The target is a DUF2442 domain-containing protein from Bacillota.

Target sequence: MGKITEVILGDDYLVTVRFDNNHSVTINMKKKLHTARFSELRDKQVFNAAKTDGKSVHWPGGISIAISEIMEIVIK

Starting binder sequence: DEDDEDAGLSDEAKFRRIRRLFSILIGFFFAGGKATARDVRFAMRFARKIYRKYMRKGSRRVRRVARRMYRLFLRRVRRWYRSQ

Structure prediction before any mutation:
């Protein structure tokens, strides 16, 4: 299984994820901010602190989104 | 318009998106030649979702591209299966 090599944070809660084959996908987290799980991402300091372990995107406070969840958003 | 990432895209933009999505699936799940059966099940699930979406909602040209890319993906799955 491949991995995430880079996370690029854009304006208006855009998240771009680059993979080790140099393809990338972009999702918009804005629609998720009303959920309890992702509501803390409204704080720009939290949102901009995203990191990756290769399999997910992590934010402070235990907030994460796995690659399978990212792909679900992308293919909608 | 509920969460449709393709709303407003031309057919040509949809062609590029379909090709990119299937390339990502092949690269991500089969990279390194060490896909597990679990990886292949996830890849198949997403490939079917992409295929069904564009077959239901796509123009004739978009459906043709989706079918072609799905067939190429299935060839990769069969190649994986034979290597087990």
């Amino acid at each position: 299984m491949g991995k995430i090599t880079e996370v690029i944070l854009g304006d208006d809660y855009l998240v771009t994820v680059r993979f080790d084959n140099n393809h990338s996908v972009t999702i918009n987290m804005k629609k998720k901010l009303h959920t309890a799980r992702f509501s803390e991402l409204r704080d720009k300091q939290v949102f901009n602190a995203a990191k990756t372990d290769g399999k997910s995107v992590h934010w402070p406070g235990g907030i994460s989104i796995a690659i399978s969840e990212i792909m679900e958003i992308v293919i909608k | 318009d509920e969460d449709d990432e393709d709303a407003g895209l031309s057919d040509e933009a949809k062609f590029r998106r379909i090709r990119r999505l299937f390339s990502i699936l092949i690269g991500f799940f089969f990279a390194g030649g060490k896909a597990t059966a679990r990886d292949v099940r996830f890849a198949m699930r997403f490939a079917r979702k992409i295929y069904r979406k564009y077959m239901r909602k796509g123009s004739r040209r978009v459906r043709r591209v989706a079918r072609r890319m799905y067939r190429l993906f299935l060839r990769r799955v069969r190649r994986w299966y034979r290597s087990q």

All structures and binding effects here are model predictions, so experiments might show something different.

Is the binder replacement K53Y expected to increase affinity for the target?

Result: No; a decrease is expected. K53, in the binder's second helix, hydrogen-bonds to the backbone of target I75 and K76. With tyrosine, no reliable complex emerges, perhaps because a rigid ring cannot stand in for lysine's flexible, charged tip. The starting design remains the running best.

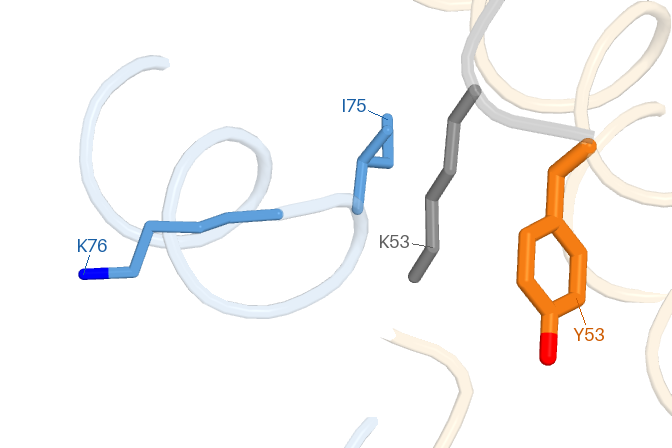
K53Y beside target I75 and K76, with the old side chain gray, the new one orange and target residues blue. Each close-up shows one of several predicted models, with close polar atoms joined by dashes; the text counts only contacts that most of the models share.

Can I order F29Y without worrying about a predicted loss of binding?

Result: Yes, binding is predicted to improve. In the binder's first helix, F29 rests against target M1, whereas Y29 only grazes M1, I67 and S68. The benefit may arise elsewhere: binder R20 now meets target H23, and binder S23 and A31 gain backbone hydrogen bonds with target N21 and M1, respectively. F29Y is carried forward.

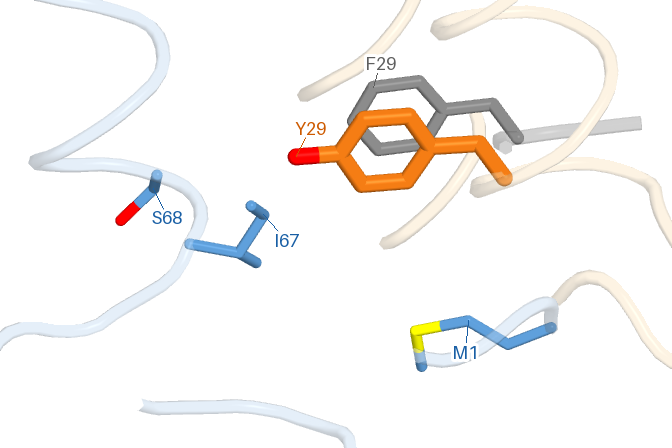
F29Y with target M1, I67 and S68.

Does F46Y hurt or help modelled binding?

Result: It hurts. Binder F46, in the second helix, lies against target S68, M71, E72 and I75. Tyrosine adds a hydrogen bond to the S68 backbone but loses M71, and the salt bridge from binder R45 to target E72 disappears. The new bond apparently cannot repay those losses.

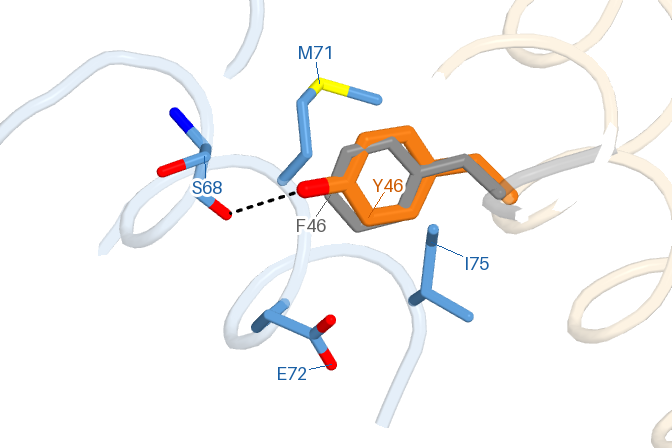
F46Y with target S68, M71, E72 and I75.

Is the computed effect of I24E on affinity positive, negative, or null?

Result: Strongly negative. I24, in the binder's first helix, nestles against target F19, H23 and M71. The glutamate candidate cannot be placed with confidence, probably because burying a charge on this largely nonpolar patch is costly.

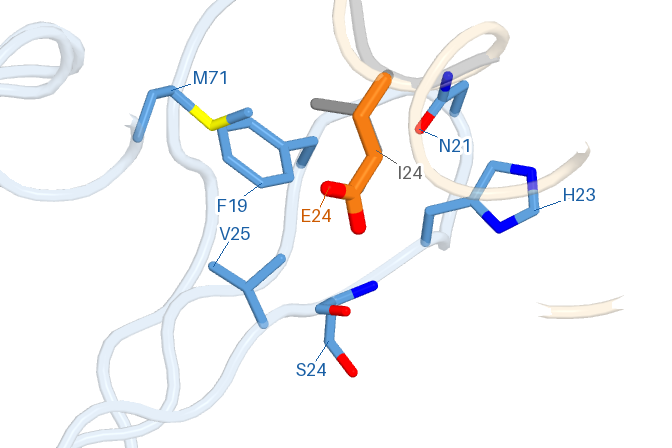
I24E, laid onto the earlier design's pose, with target F19, H23 and M71.

Is F46R predicted to be harmful to binding?

Result: Yes, likely very harmful. No dependable binding arrangement is found with arginine at binder position 46. Although target E72 offers an opposite charge, the neighboring M71 and I75 presumably suit the phenylalanine ring much better.

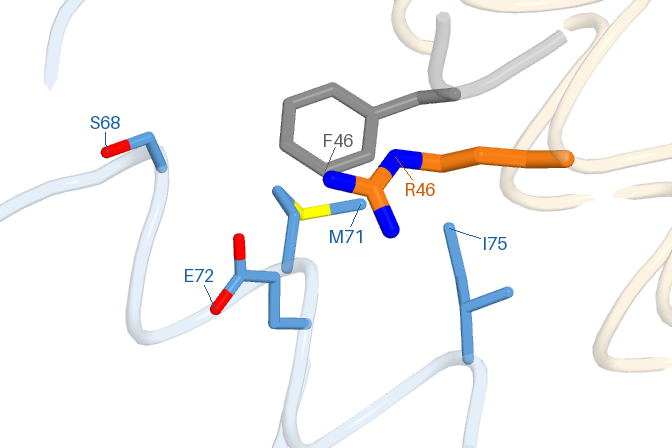
F46R with target S68, M71, E72 and I75.

Which is predicted to bind more strongly, F28K or the running best?

Result: The running best, by a wide margin. Binder F28, in the first helix, contacts target M1, G2, K3, F19 and I67, and shares a backbone hydrogen bond with G2. Lysine leaves the binder's placement uncertain, suggesting that this mostly hydrophobic site tolerates its charge poorly.

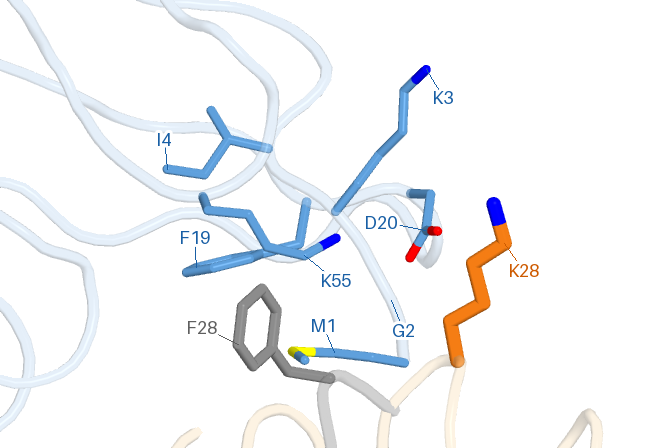
F28K, laid onto the earlier design's pose, with target M1, G2, K3 and F19.

Is F28Q expected to increase affinity?

Result: No; a decrease is expected. Binder Q28 keeps the bond to target G2 and the contact with F19, but lets go of M1, K3 and I67. Other contacts shuffle, and binder E5 loses its backbone bond to target K76. Even a neutral amide seems too polar for position 28.

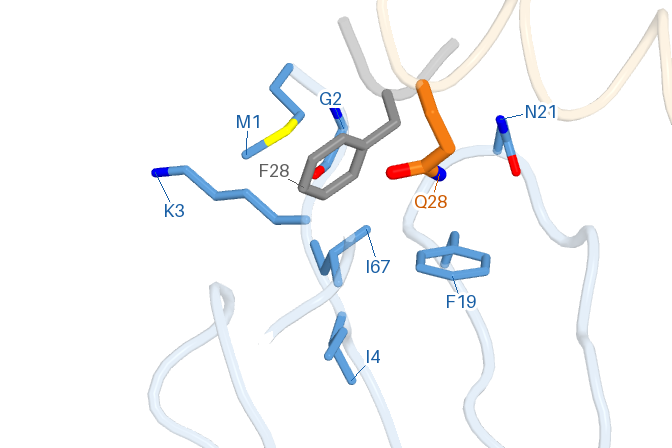
F28Q with target M1, G2, K3, F19 and I67.

Can I order F28I without expecting to lose binding?

Result: Yes, modelled binding improves. Binder I28 touches fewer target residues than the ring does, but retains F19 and the backbone bond with G2. Binder G27 gains a hydrogen bond to target N21, while binder Y29 settles against target M1 and binder D39 bonds to its backbone. A compact hydrophobic side chain may let these neighbors fit better, though binder R20 and S23 lose some contacts. F28I joins F29Y in the running best.

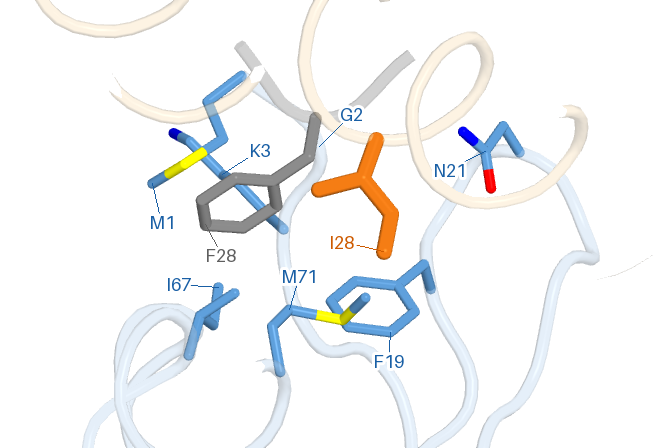
F28I with target M1, G2, F19, N21 and I67.

Does E2Y/D39E hurt or help predicted binding?

Result: It hurts greatly. Binder E2, in a loop, brushes target K31, while Y2 finds no lasting partner. In the binder's second helix, E39 still touches target M1 but lacks the hydrogen bond that D39 makes. Binder E5 also releases target K76. Neither replacement can be blamed alone.

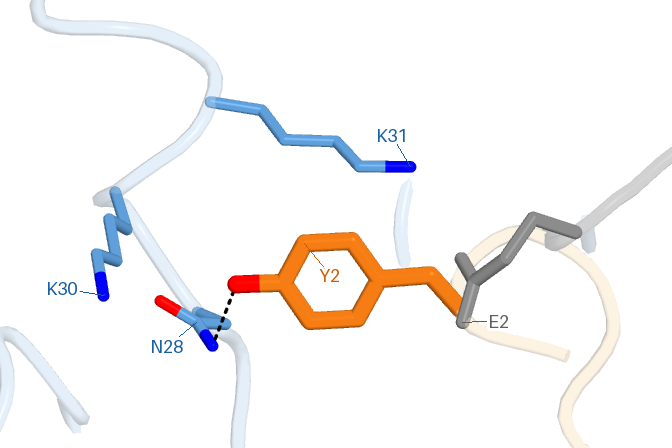
E2Y, with the old binder laid onto the new pose, near target N28, K30 and K31.

Is the predicted effect of F46V on affinity positive, negative, or null?

Result: Negative. Binder V46 reaches only target I75, giving up S68, M71 and E72, and binder D39 loses its bond to target M1. Valine is hydrophobic but probably too short to span this patch, even with binder K49 now leaning on target I75.

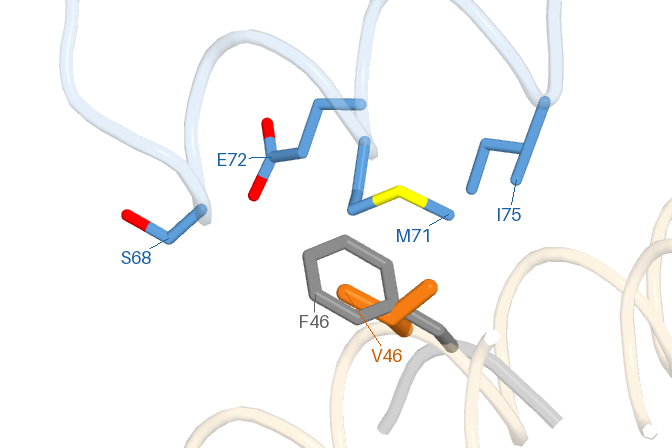
F46V with target S68, M71, E72 and I75.

Is S23Q/D39I expected to be harmful to binding?

Result: Yes, likely severely so. Binder position 23, in the first helix, only skims target H23 with either side chain. Binder I39 cannot make aspartate's hydrogen bond and hardly reaches target M1, while binder F42 leaves target S68. These losses may explain the drop, but the two replacements are not tested separately.

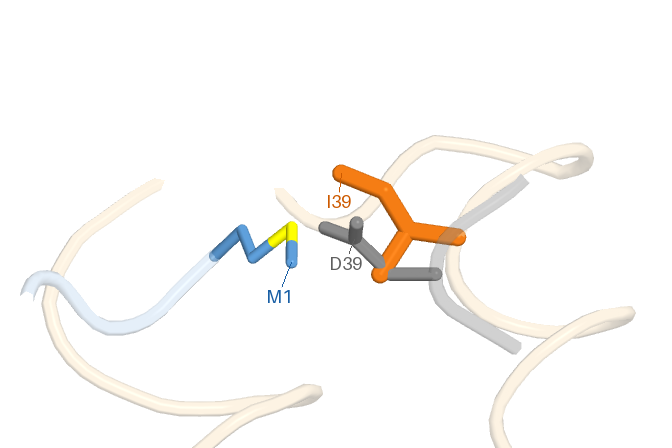
D39I with target M1.

How does L25F/D39L rank against the running best in computed binding strength?

Result: The running best appears far stronger. In the binder's first helix, F25 turns a glancing contact with target M71 into packing against M71 and I75. Binder L39 stays against target M1 without the hydrogen bond, and binder G27 and F42 lose their links to target N21 and S68, respectively. The added hydrophobic contact evidently does not compensate, and either replacement could be responsible.

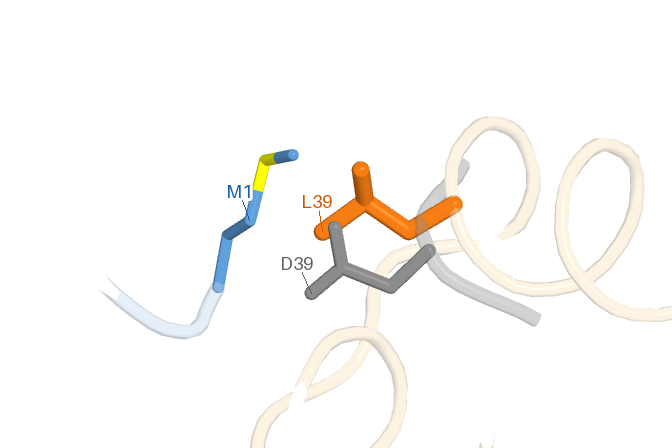
D39L with target M1.

Is R45E expected to increase affinity?

Result: No; little or no change is expected. Binder R45, in the second helix, forms a salt bridge with target E72, whereas E45 has no stable contact. The bridge seems dispensable, possibly because binder K49 also pairs with target E72. The running best keeps R45.

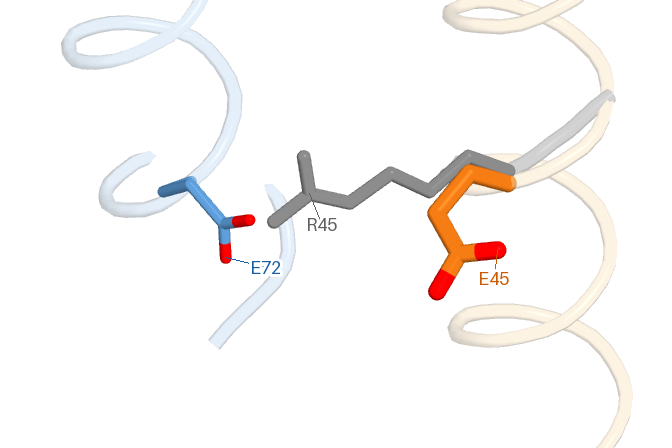
R45E with target E72.

Can I order F42I/F46L without worrying that predicted binding will fall?

Result: Yes, binding is expected to improve. In the binder's second helix, I42 loosens the contact with target S68, while L46 drops S68 but still covers target M71, E72 and I75. Binder I28 gains target I67. Binder D39 loses its hydrogen bond to target M1, and binder K49 trades its salt bridge with target E72 for simple packing. Leucine may supply the reach that valine lacks, but the credit belongs to the pair, and both replacements are carried forward.

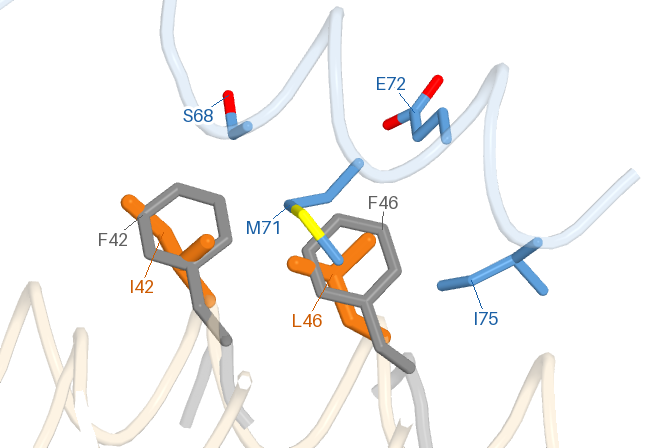
F42I/F46L with target S68, M71, E72 and I75.

Does L21I hurt or help computed binding?

Result: Neither. In the binder's first helix, I21 sits more firmly against target V74 than leucine does, and binder K49 regains its salt bridge with target E72. These contacts bring no clear advantage, so the running best keeps L21.

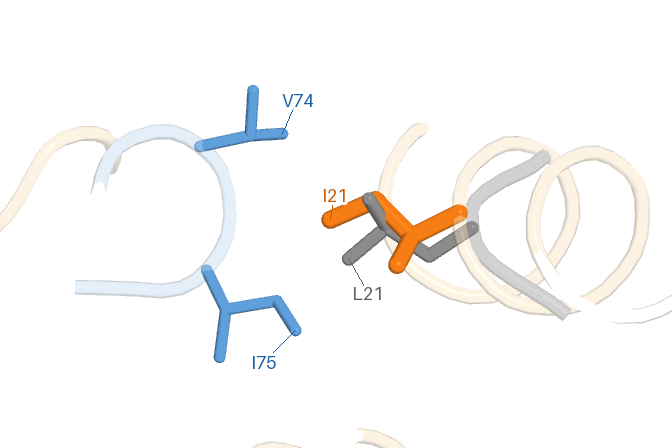
L21I with target V74 and I75.

Is the modelled effect of I28K/L46F on affinity positive, negative, or null?

Result: Strongly negative. Binder I28 covers target M1, F19 and I67, and binder L46 covers target M71, E72 and I75. With both replaced, no trustworthy complex is obtained. Lysine is the likelier culprit, since F28K alone also fares very badly and several earlier running bests carry F46.

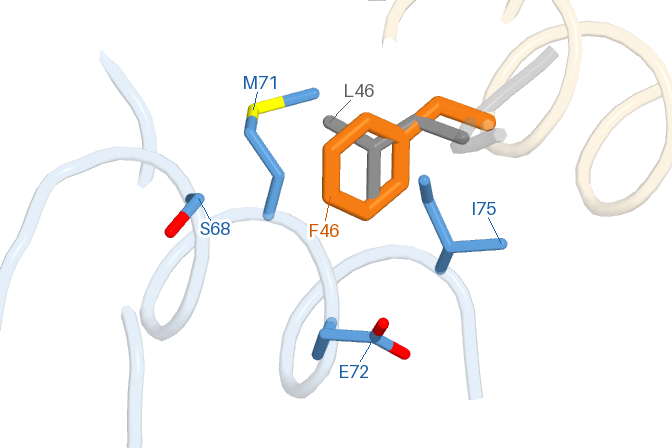
L46F with target S68, M71, E72 and I75.

The best candidate overall carries F28I/F29Y/F42I/F46L. Its interface is confidently modelled, and it is predicted to bind far better than the starting design.

Final binder sequence: DEDDEDAGLSDEAKFRRIRRLFSILIGIYFAGGKATARDVRIAMRLARKIYRKYMRKGSRRVRRVARRMYRLFLRRVRRWYRSQ

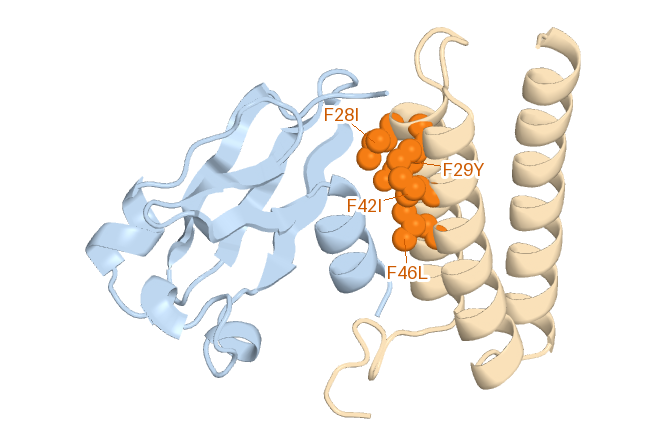
The whole final complex, with the target pale blue, the binder pale orange and side chains that differ from the start as orange spheres.

Against this target, the predictions favor hydrophobic side chains at binder positions 24, 28 and 46. Isoleucine suits position 24, against target H23 and M71, and position 28, against target M1, F19 and I67. Position 46 appears to need a nonpolar side chain long enough to span target M71 and I75, with leucine doing best when paired with binder I42. Tyrosine is preferred to phenylalanine at binder position 29.

Around this core, binder E5, R17, R20 and K53 hydrogen-bond to the target's backbone; only K53 is varied, and lysine beats tyrosine. The predictions also favor keeping binder D39, with caution: it is only ever replaced alongside another residue, and the final design does without its hydrogen bond. Binder positions 21 and 45 tolerate the replacements tried. They disfavor glutamate at binder position 24, lysine or glutamine at 28, and arginine, tyrosine or valine at 46.